Designing a minibinder against bacterial NusB

The target is the transcription antitermination protein NusB: MSSRRWPVRAAPRATRATRRPTRRSRRPTSWPSSPVQRPETKARARALQLLYAWDLSGRPSIETVVARMALAYGPPLLRSADAFDRGADLAAKAIAGLPEFDRRVADAAEHWRLERVGVVERNILRLALAELAEGETPPRVVIDEAVKLAHWFAGAKAPAFVNGVLDAVARESGAL

The starting binder has 63 residues: MAKKKLIEMIESQDDVTDDQKKKFKKSINKMPDKLVKKIYKILKADLPKRKGPFLADAWGINN

In silico complex, binder last:
Amino acid sequence: MSSRRWPVRAAPRATRATRRPTRRSRRPTSWPSSPVQRPETKARARALQLLYAWDLSGRPSIETVVARMALAYGPPLLRSADAFDRGADLAAKAIAGLPEFDRRVADAAEHWRLERVGVVERNILRLALAELAEGETPPRVVIDEAVKLAHWFAGAKAPAFVNGVLDAVARESGAL
Amino acid sequence: MAKKKLIEMIESQDDVTDDQKKKFKKSINKMPDKLVKKIYKILKADLPKRKGPFLADAWGINN
């Protein structure tokens, strides 16, 4: 199920530089403005976006979250179809392992109050643990990419927190 | 028609603003019918089980 391809092969409508969005709606400071990113980094950002929406909308299926996001974000989302397919797969793995990943975070974060950790930070950690458990990406790369997500999407203290927790998790499991 | 059905579903959602509904209708009308049918099927199956808002607040991405 989680590996099912998302049907966003719709033709890109490309148009667009019609004009800037409204001034009221500046992009969040945690979301980078159009940087050149590796495909894998883009997929992780999409996975985080999916997990965030999932967590705040009552935890429906990932297919439902992607369908709702296609309505909300339209052509830009459709242009990123590959990144969302890969992101949806990764998000699904994070959800499938959720009880175990949350337990490992709690164990590794001995001095951190998890209740005080934001929704973005929690889901960055879940995503990273899914990648560590998969074993396809070197652990230091997984940690570095999670720290990038924390810089882009979370508060000023988040990168150090994410780095510390994931370093502890990886060392405890022997992945580092 | 799949687009009409999906638009009707969106229009019936109380927690979606009028401005958002307008944006969704534009997006739906630009989508291939095959994609619209798939989205409609997924969302229709979810409605009886929905526990949270139809459109999640995506950390300040409001456009």
């Amino acid at each position: 199920m989680s590996s099912r391809r998302w049907p966003v092969r719709a033709a890109p409508r490309a148009t667009r530089a019609t004009r800037r969005p409204t001034r009221r709606s500046r992009r969040p400071t945690s979301w980078p403005s159009s940087p050149v990113q590796r495909p894998e980094t883009k997929a992780r950002a999409r996975a985080l976006q999916l997990l965030y929406a999932w967590d705040l909308s009552g935890r429906p299926s990932i297919e439902t979250v992607v369908a709702r996001m296609a309505l909300a974000y339209g052509p830009p989302l459709l242009r990123s179809a590959d990144a969302f397919d890969r992101g949806a797969d990764l998000a699904a793995k994070a959800i499938a392992g959720l009880p175990e990943f949350d337990r490992r975070v709690a164990d590794a974060a001995e001095h951190w109050r998890l209740e005080r950790v934001g929704v973005v930070e929690r889901n960055i950690l879940r995503l990273a643990l899914a990648e560590l458990a998969e074993g396809e990406t070197p652990p230091r790369v997984v940690i570095d990419e999670a720290v990038k997500l924390a810089h882009w999407f979370a508060g000023a203290k988040a990168p150090a927190f994410v780095n510390g927790v994931l370093d502890a998790v990886a060392r405890e499991s022997g992945a580092l | 028609m799949a687009k009409k059905k999906l638009i009707e579903m969106i229009e019936s959602q109380d927690d979606v603003t009028d401005d958002q509904k307008k944006k969704f209708k534009k997006s739906i009308n630009k989508m291939p019918d095959k994609l619209v049918k798939k989205i409609y099927k997924i969302l229709k199956a979810d409605l009886p089980k929905r526990k949270g808002p139809f459109l999640a607040d995506a950390w300040g991405i409001n456009n």

The site is mostly helical. The binder's helices rest on target Thr64, Ala67 and Leu71, beside the charged Glu63 and Arg68, while its C-terminal loop runs across target Gln49, Tyr52, Ala53 and Ser57. All structures and outcomes here are model predictions, untested by experiment. Each trial mutates the best design so far, called the baseline.

1. Is the Leu6Tyr, Ser27Gly, Asn63Thr variant an improvement over the baseline? Result: No, it is predicted to be a large step backward. Binder Leu6 and Ser27 only graze target Leu71, and Asn63 has no steady partner, yet the variant cannot be placed reliably. Glycine may destabilise the second helix, but the contacts do not explain the loss.

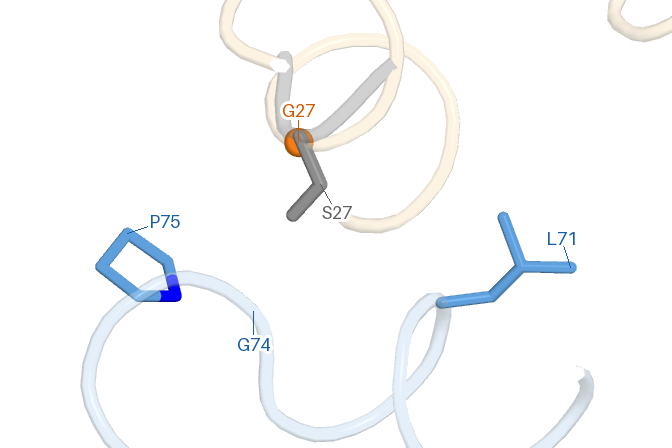
Ser27Gly overlaid on the baseline pose, with the old residue gray, the new orange, and target Leu71, Gly74 and Pro75 blue. Here and below, any dashes link polar atoms that lie close in one sampled model; the description keeps to bonds found in a majority of the models.

2. Do Leu43Met and Ala56Gly bring a gain in affinity? Result: No, they reduce predicted affinity. In the baseline, Leu43 rests on target Ala67 and Ala56 on target Ala53; the variant has no convincing pose. Glycine removes a methyl group and methionine adds flexibility, so either could loosen the fit.

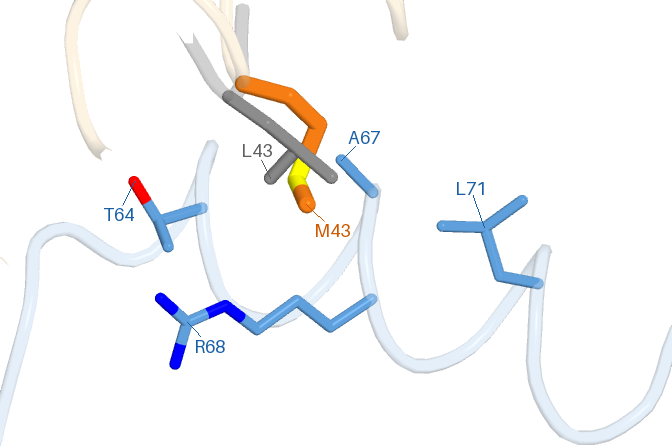
Leu43Met beside target Ala67 and Leu71.

3. What is the binding outcome of Arg50Thr, Pro53Leu and Trp59Ile? Result: A predicted reduction. These loop mutations remove a positive charge near target Arg68, but also the proline against target Ser57 and the indole against target Leu48, Gln49, Tyr52 and Phe153. The pose becomes uncertain, and no single mutation can be blamed.

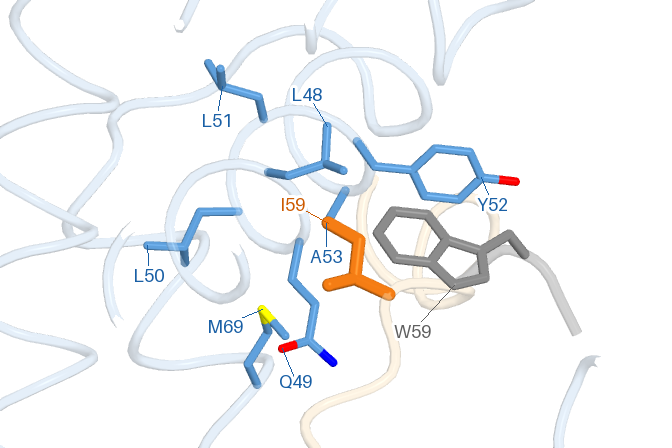
Trp59Ile overlaid on the baseline pose, near target Leu48, Gln49 and Tyr52.

4. Do Asp46Glu and Pro53Gln sacrifice binding strength? Result: Yes, modelled strength falls sharply. Binder Asp46, in the third helix, touches target Thr64 and forms a salt bridge with target Arg68. Glutamate's extra length may misplace that charge, or losing proline may slacken the loop; no dependable pose emerges to tell us.

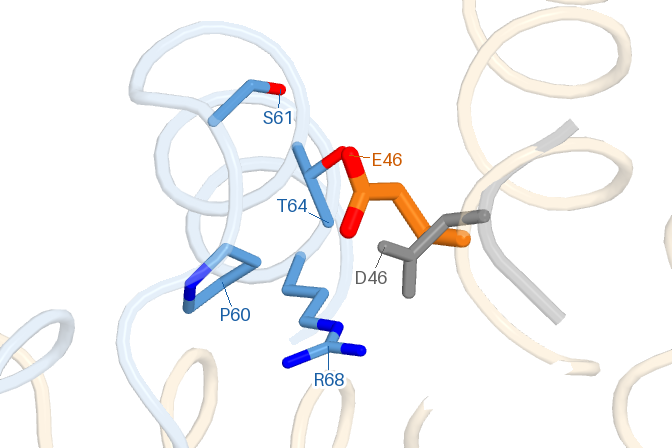
Asp46Glu overlaid on the baseline pose, near target Thr64 and Arg68.

5. How do Leu43Val and Lys51Glu affect recognition of the target? Result: Predicted recognition suffers badly. The binder's placement becomes unclear. Valine is shorter and less suited to a helix, so it may lose leucine's contact with target Ala67. The charge reversal could also matter, although Lys51 only brushes target Gly58.

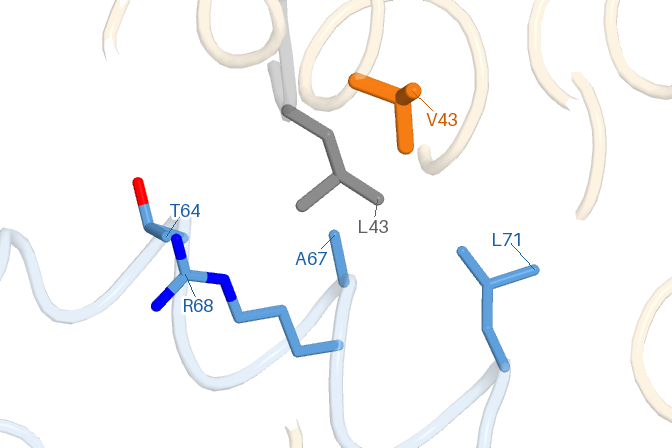
Leu43Val beside target Thr64 and Ala67.

6. Is the Phe24Leu, Trp59Phe, Asn63Ser variant an improvement? Result: No, it is predicted to be far worse. Two contacting side chains shrink together: Phe24, against target Leu71 and Ala72, and Trp59, against the patch around target Tyr52. Without a trustworthy pose, the cause stays open.

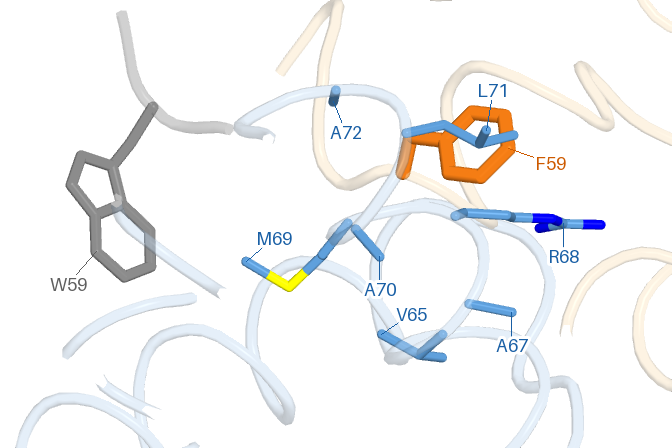
Trp59Phe overlaid on the baseline pose, with target Arg68, Leu71 and Ala72.

7. Is Trp59Pro a gain-of-affinity mutation? Result: Yes, predicted affinity improves, and this becomes the baseline. Proline gives up target Leu48 but keeps Tyr52 and Phe153, and its backbone hydrogen-bonds to target Gln49, which binder Ala58 now also touches. Removing the bulky indole may let the loop settle more comfortably.

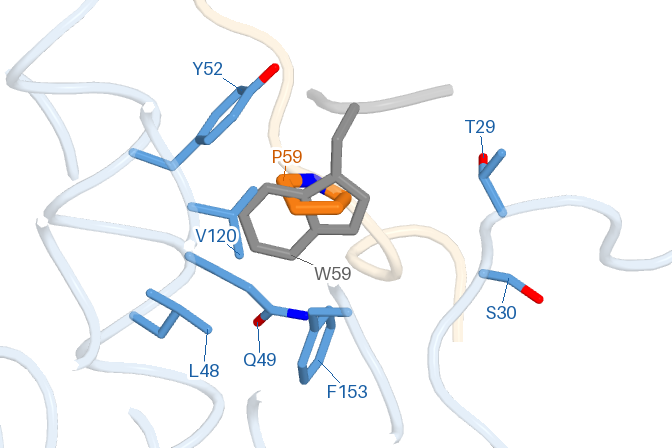
Trp59Pro beside target Gln49, Tyr52 and Phe153.

8. What is the binding outcome of Ile42Met, Gly52Asn and Ile61Leu? Result: A large predicted reduction. In the baseline, Ile42 meets target Glu63, Thr64 and Ala67, Gly52 skims target Ser57 and Gly58, and Ile61 nestles among target Gln49, Met69, Tyr73 and Leu77. The variant has no clear pose; isoleucine's shape or glycine's backbone freedom may matter.

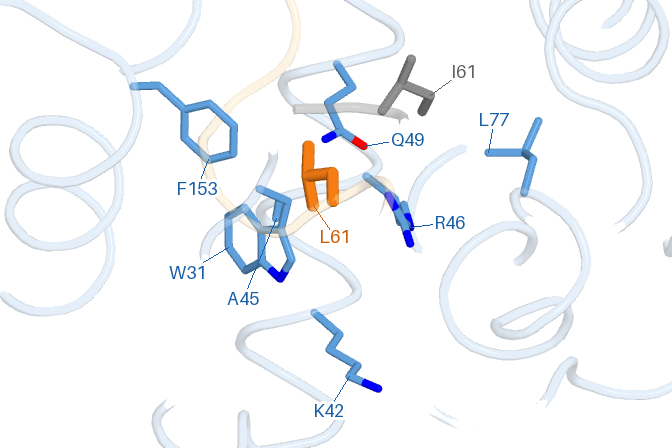
Ile61Leu overlaid on the baseline pose, near target Arg46, Gln49 and Leu77.

9. Does Ile42Gln sacrifice binding strength? Result: Yes, much of the computed strength is lost. This single change in the third helix leaves no reliable pose. A flexible, polar amide probably substitutes poorly for isoleucine against the nonpolar parts of target Glu63, Thr64 and Ala67.

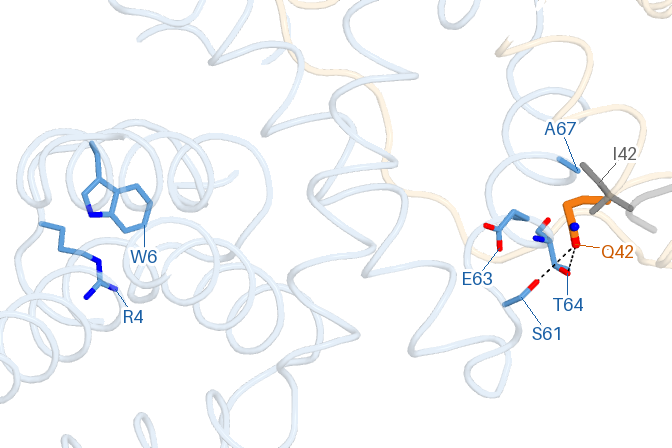
Ile42Gln beside target Glu63, Thr64 and Ala67.

10. What does Pro59Met do to recognition? Result: Predicted recognition is essentially the same, so proline stays. Methionine regains target Leu48 but loses the backbone hydrogen bond to target Gln49. Binder Ala58 shifts from target Gln49 to Tyr73, and binder Ile61 gains target Arg46 and Phe84. These exchanges appear to cancel.

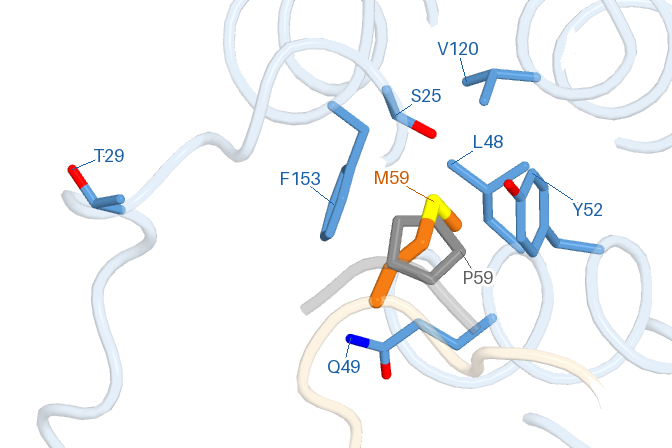
Pro59Met beside target Leu48, Gln49, Tyr52 and Phe153.

11. Is the Lys23Ile, Ser27Leu variant an improvement? Result: No, the prediction is a major setback. Both original residues, in the second helix, lie at the fringe of target Leu71. Making them hydrophobic leaves the docking uncertain, and their faint contacts do not reveal why.

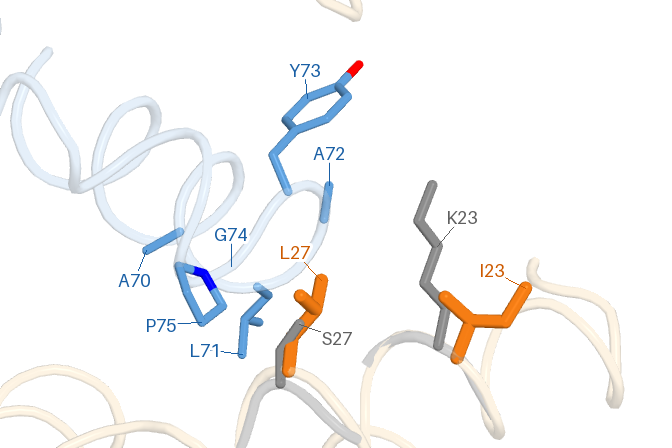
Lys23Ile and Ser27Leu overlaid on the baseline pose, near target Leu71, Ala72 and Gly74.

12. Do Ala56Thr and Ala58Val raise affinity? Result: Yes, predicted affinity improves greatly, and both enter the baseline. Binder position 56 trades target Ala53 for Leu56 and Ser57, while Val58 keeps target Gln49. Binder Met31 and Leu55 lose their packing against target Ala70 and Ala72, respectively. The branched side chains may fill space and stiffen the loop, though neither earns separate credit.

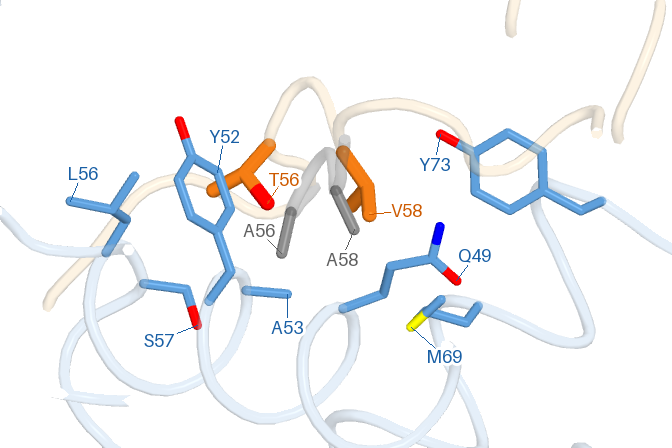
Ala56Thr and Ala58Val beside target Gln49, Leu56 and Ser57.

13. What is the binding outcome of Asp46Leu and Arg50Val? Result: A steep predicted reduction. The pair removes both a salt bridge and a possible repulsion with target Arg68, and no credible pose remains. Together with trial 4, this suggests that Asp46 matters, though neither trial isolates it.

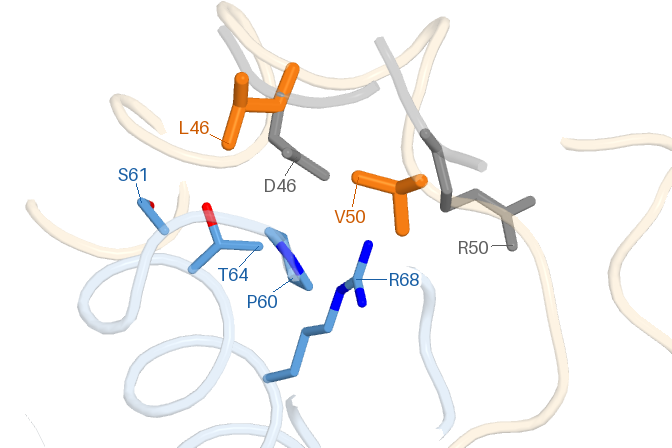
Asp46Leu and Arg50Val overlaid on the baseline pose, near target Thr64 and Arg68.

14. Does Asn62Ile sacrifice binding strength? Result: Yes, modelled strength drops. Binder Asn62 only grazes target Tyr73, and isoleucine finds no lasting partner. However, binder Ile61 loses its backbone hydrogen bond to target Arg46, and Asn63 loses its hydrogen bond and packing with target Trp31. The mutation probably reshapes the tail.

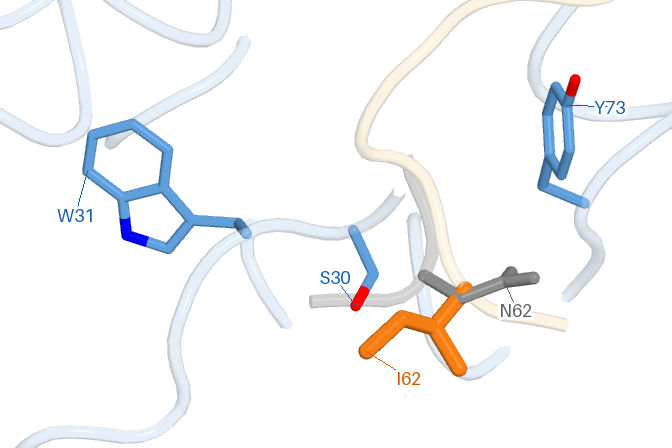
Asn62Ile with target Ser30, Trp31 and Tyr73.

15. How do Phe24Ala, Leu55Phe and Thr56Val affect recognition? Result: Predicted recognition improves, and all three are kept. Ala24 largely withdraws from target Leu71 and Ala72, while Phe55 covers both, plus target Arg68, where leucine made only glancing contact. Val56 swaps a hydroxyl for a methyl and adds target Tyr52 and Ala53. Binder Ser27 now hydrogen-bonds to the target Leu71 backbone and Met31 regains target Ala70, while Ile42 loses target Ala67 and Phe54 loses target Leu71. One aromatic ring seems to take over from another, but the gain belongs to the set.

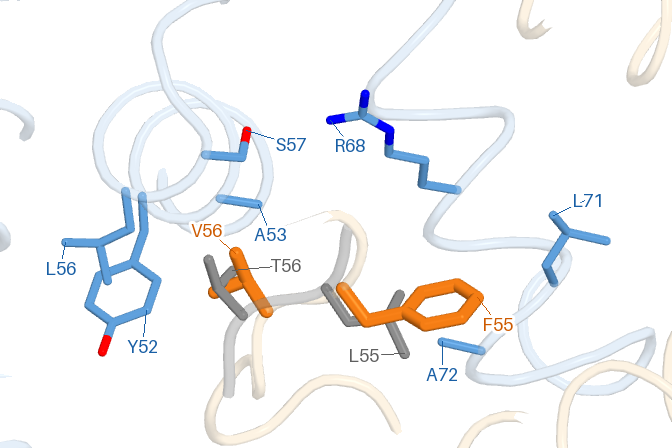
Leu55Phe and Thr56Val beside target Tyr52, Ala53, Arg68, Leu71 and Ala72.

16. Is the Met31Ala, Lys51Arg variant an improvement? Result: No, it is predicted to be on par, and the baseline stands. Ala31 gives up methionine's packing against target Ala70 and Leu71 and just brushes target Pro75. Arg51, like lysine, scarcely reaches target Ser57 and Gly58. Both loop positions appear to tolerate these changes.

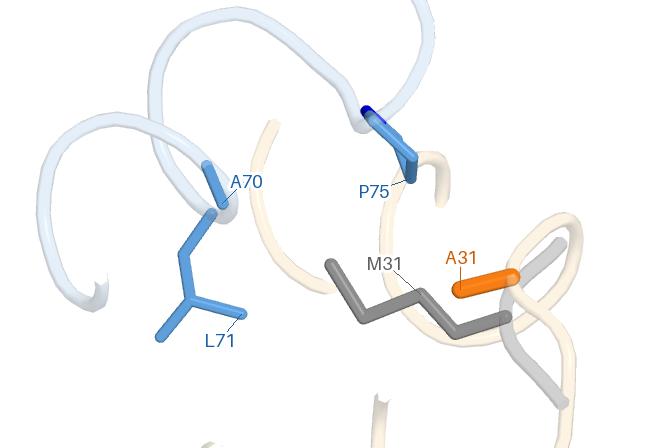
Met31Ala beside target Ala70, Leu71 and Pro75.

The best design comes from trial 15. It carries Phe24Ala, Leu55Phe, Ala56Val, Ala58Val and Trp59Pro, has a confidently modelled interface, and is predicted to bind far better than the start.

Its sequence is: MAKKKLIEMIESQDDVTDDQKKKAKKSINKMPDKLVKKIYKILKADLPKRKGPFFVDVPGINN

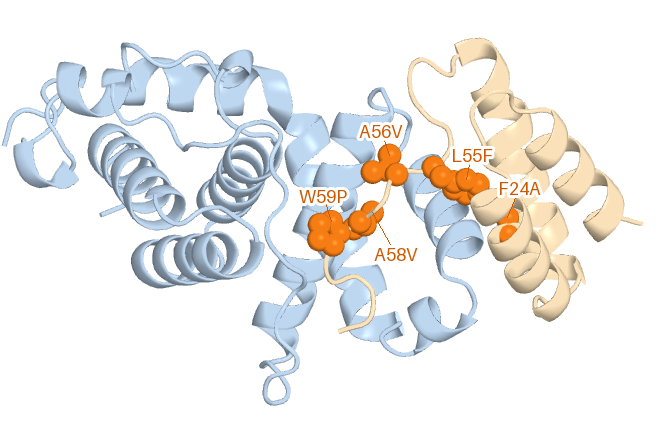
The final complex, with the target pale blue, the binder pale orange and side chains that differ from the start as orange spheres.

What, then, does this target want? In the binder's loop, the predictions favor an aromatic ring at 55 over target Arg68, Leu71 and Ala72, small branched side chains at 56 and 58, and proline or methionine at 59 against target Tyr52. They also favor a tail that hydrogen-bonds to target Gln49, Arg46 and Trp31, with binder Ile61 tucked against target Met69 and Tyr73.

On the third helix, the favored design keeps hydrophobic Ile42 and Leu43 against target Thr64 and Ala67, and the short acid Asp46 paired with target Arg68. Single mutations argue against glutamine at binder position 42, isoleucine at 62 and tryptophan at 59. Combined mutations suggest, less certainly, avoiding glycine at 56 and replacements of binder Ser27, Leu43, Asp46 or Pro53.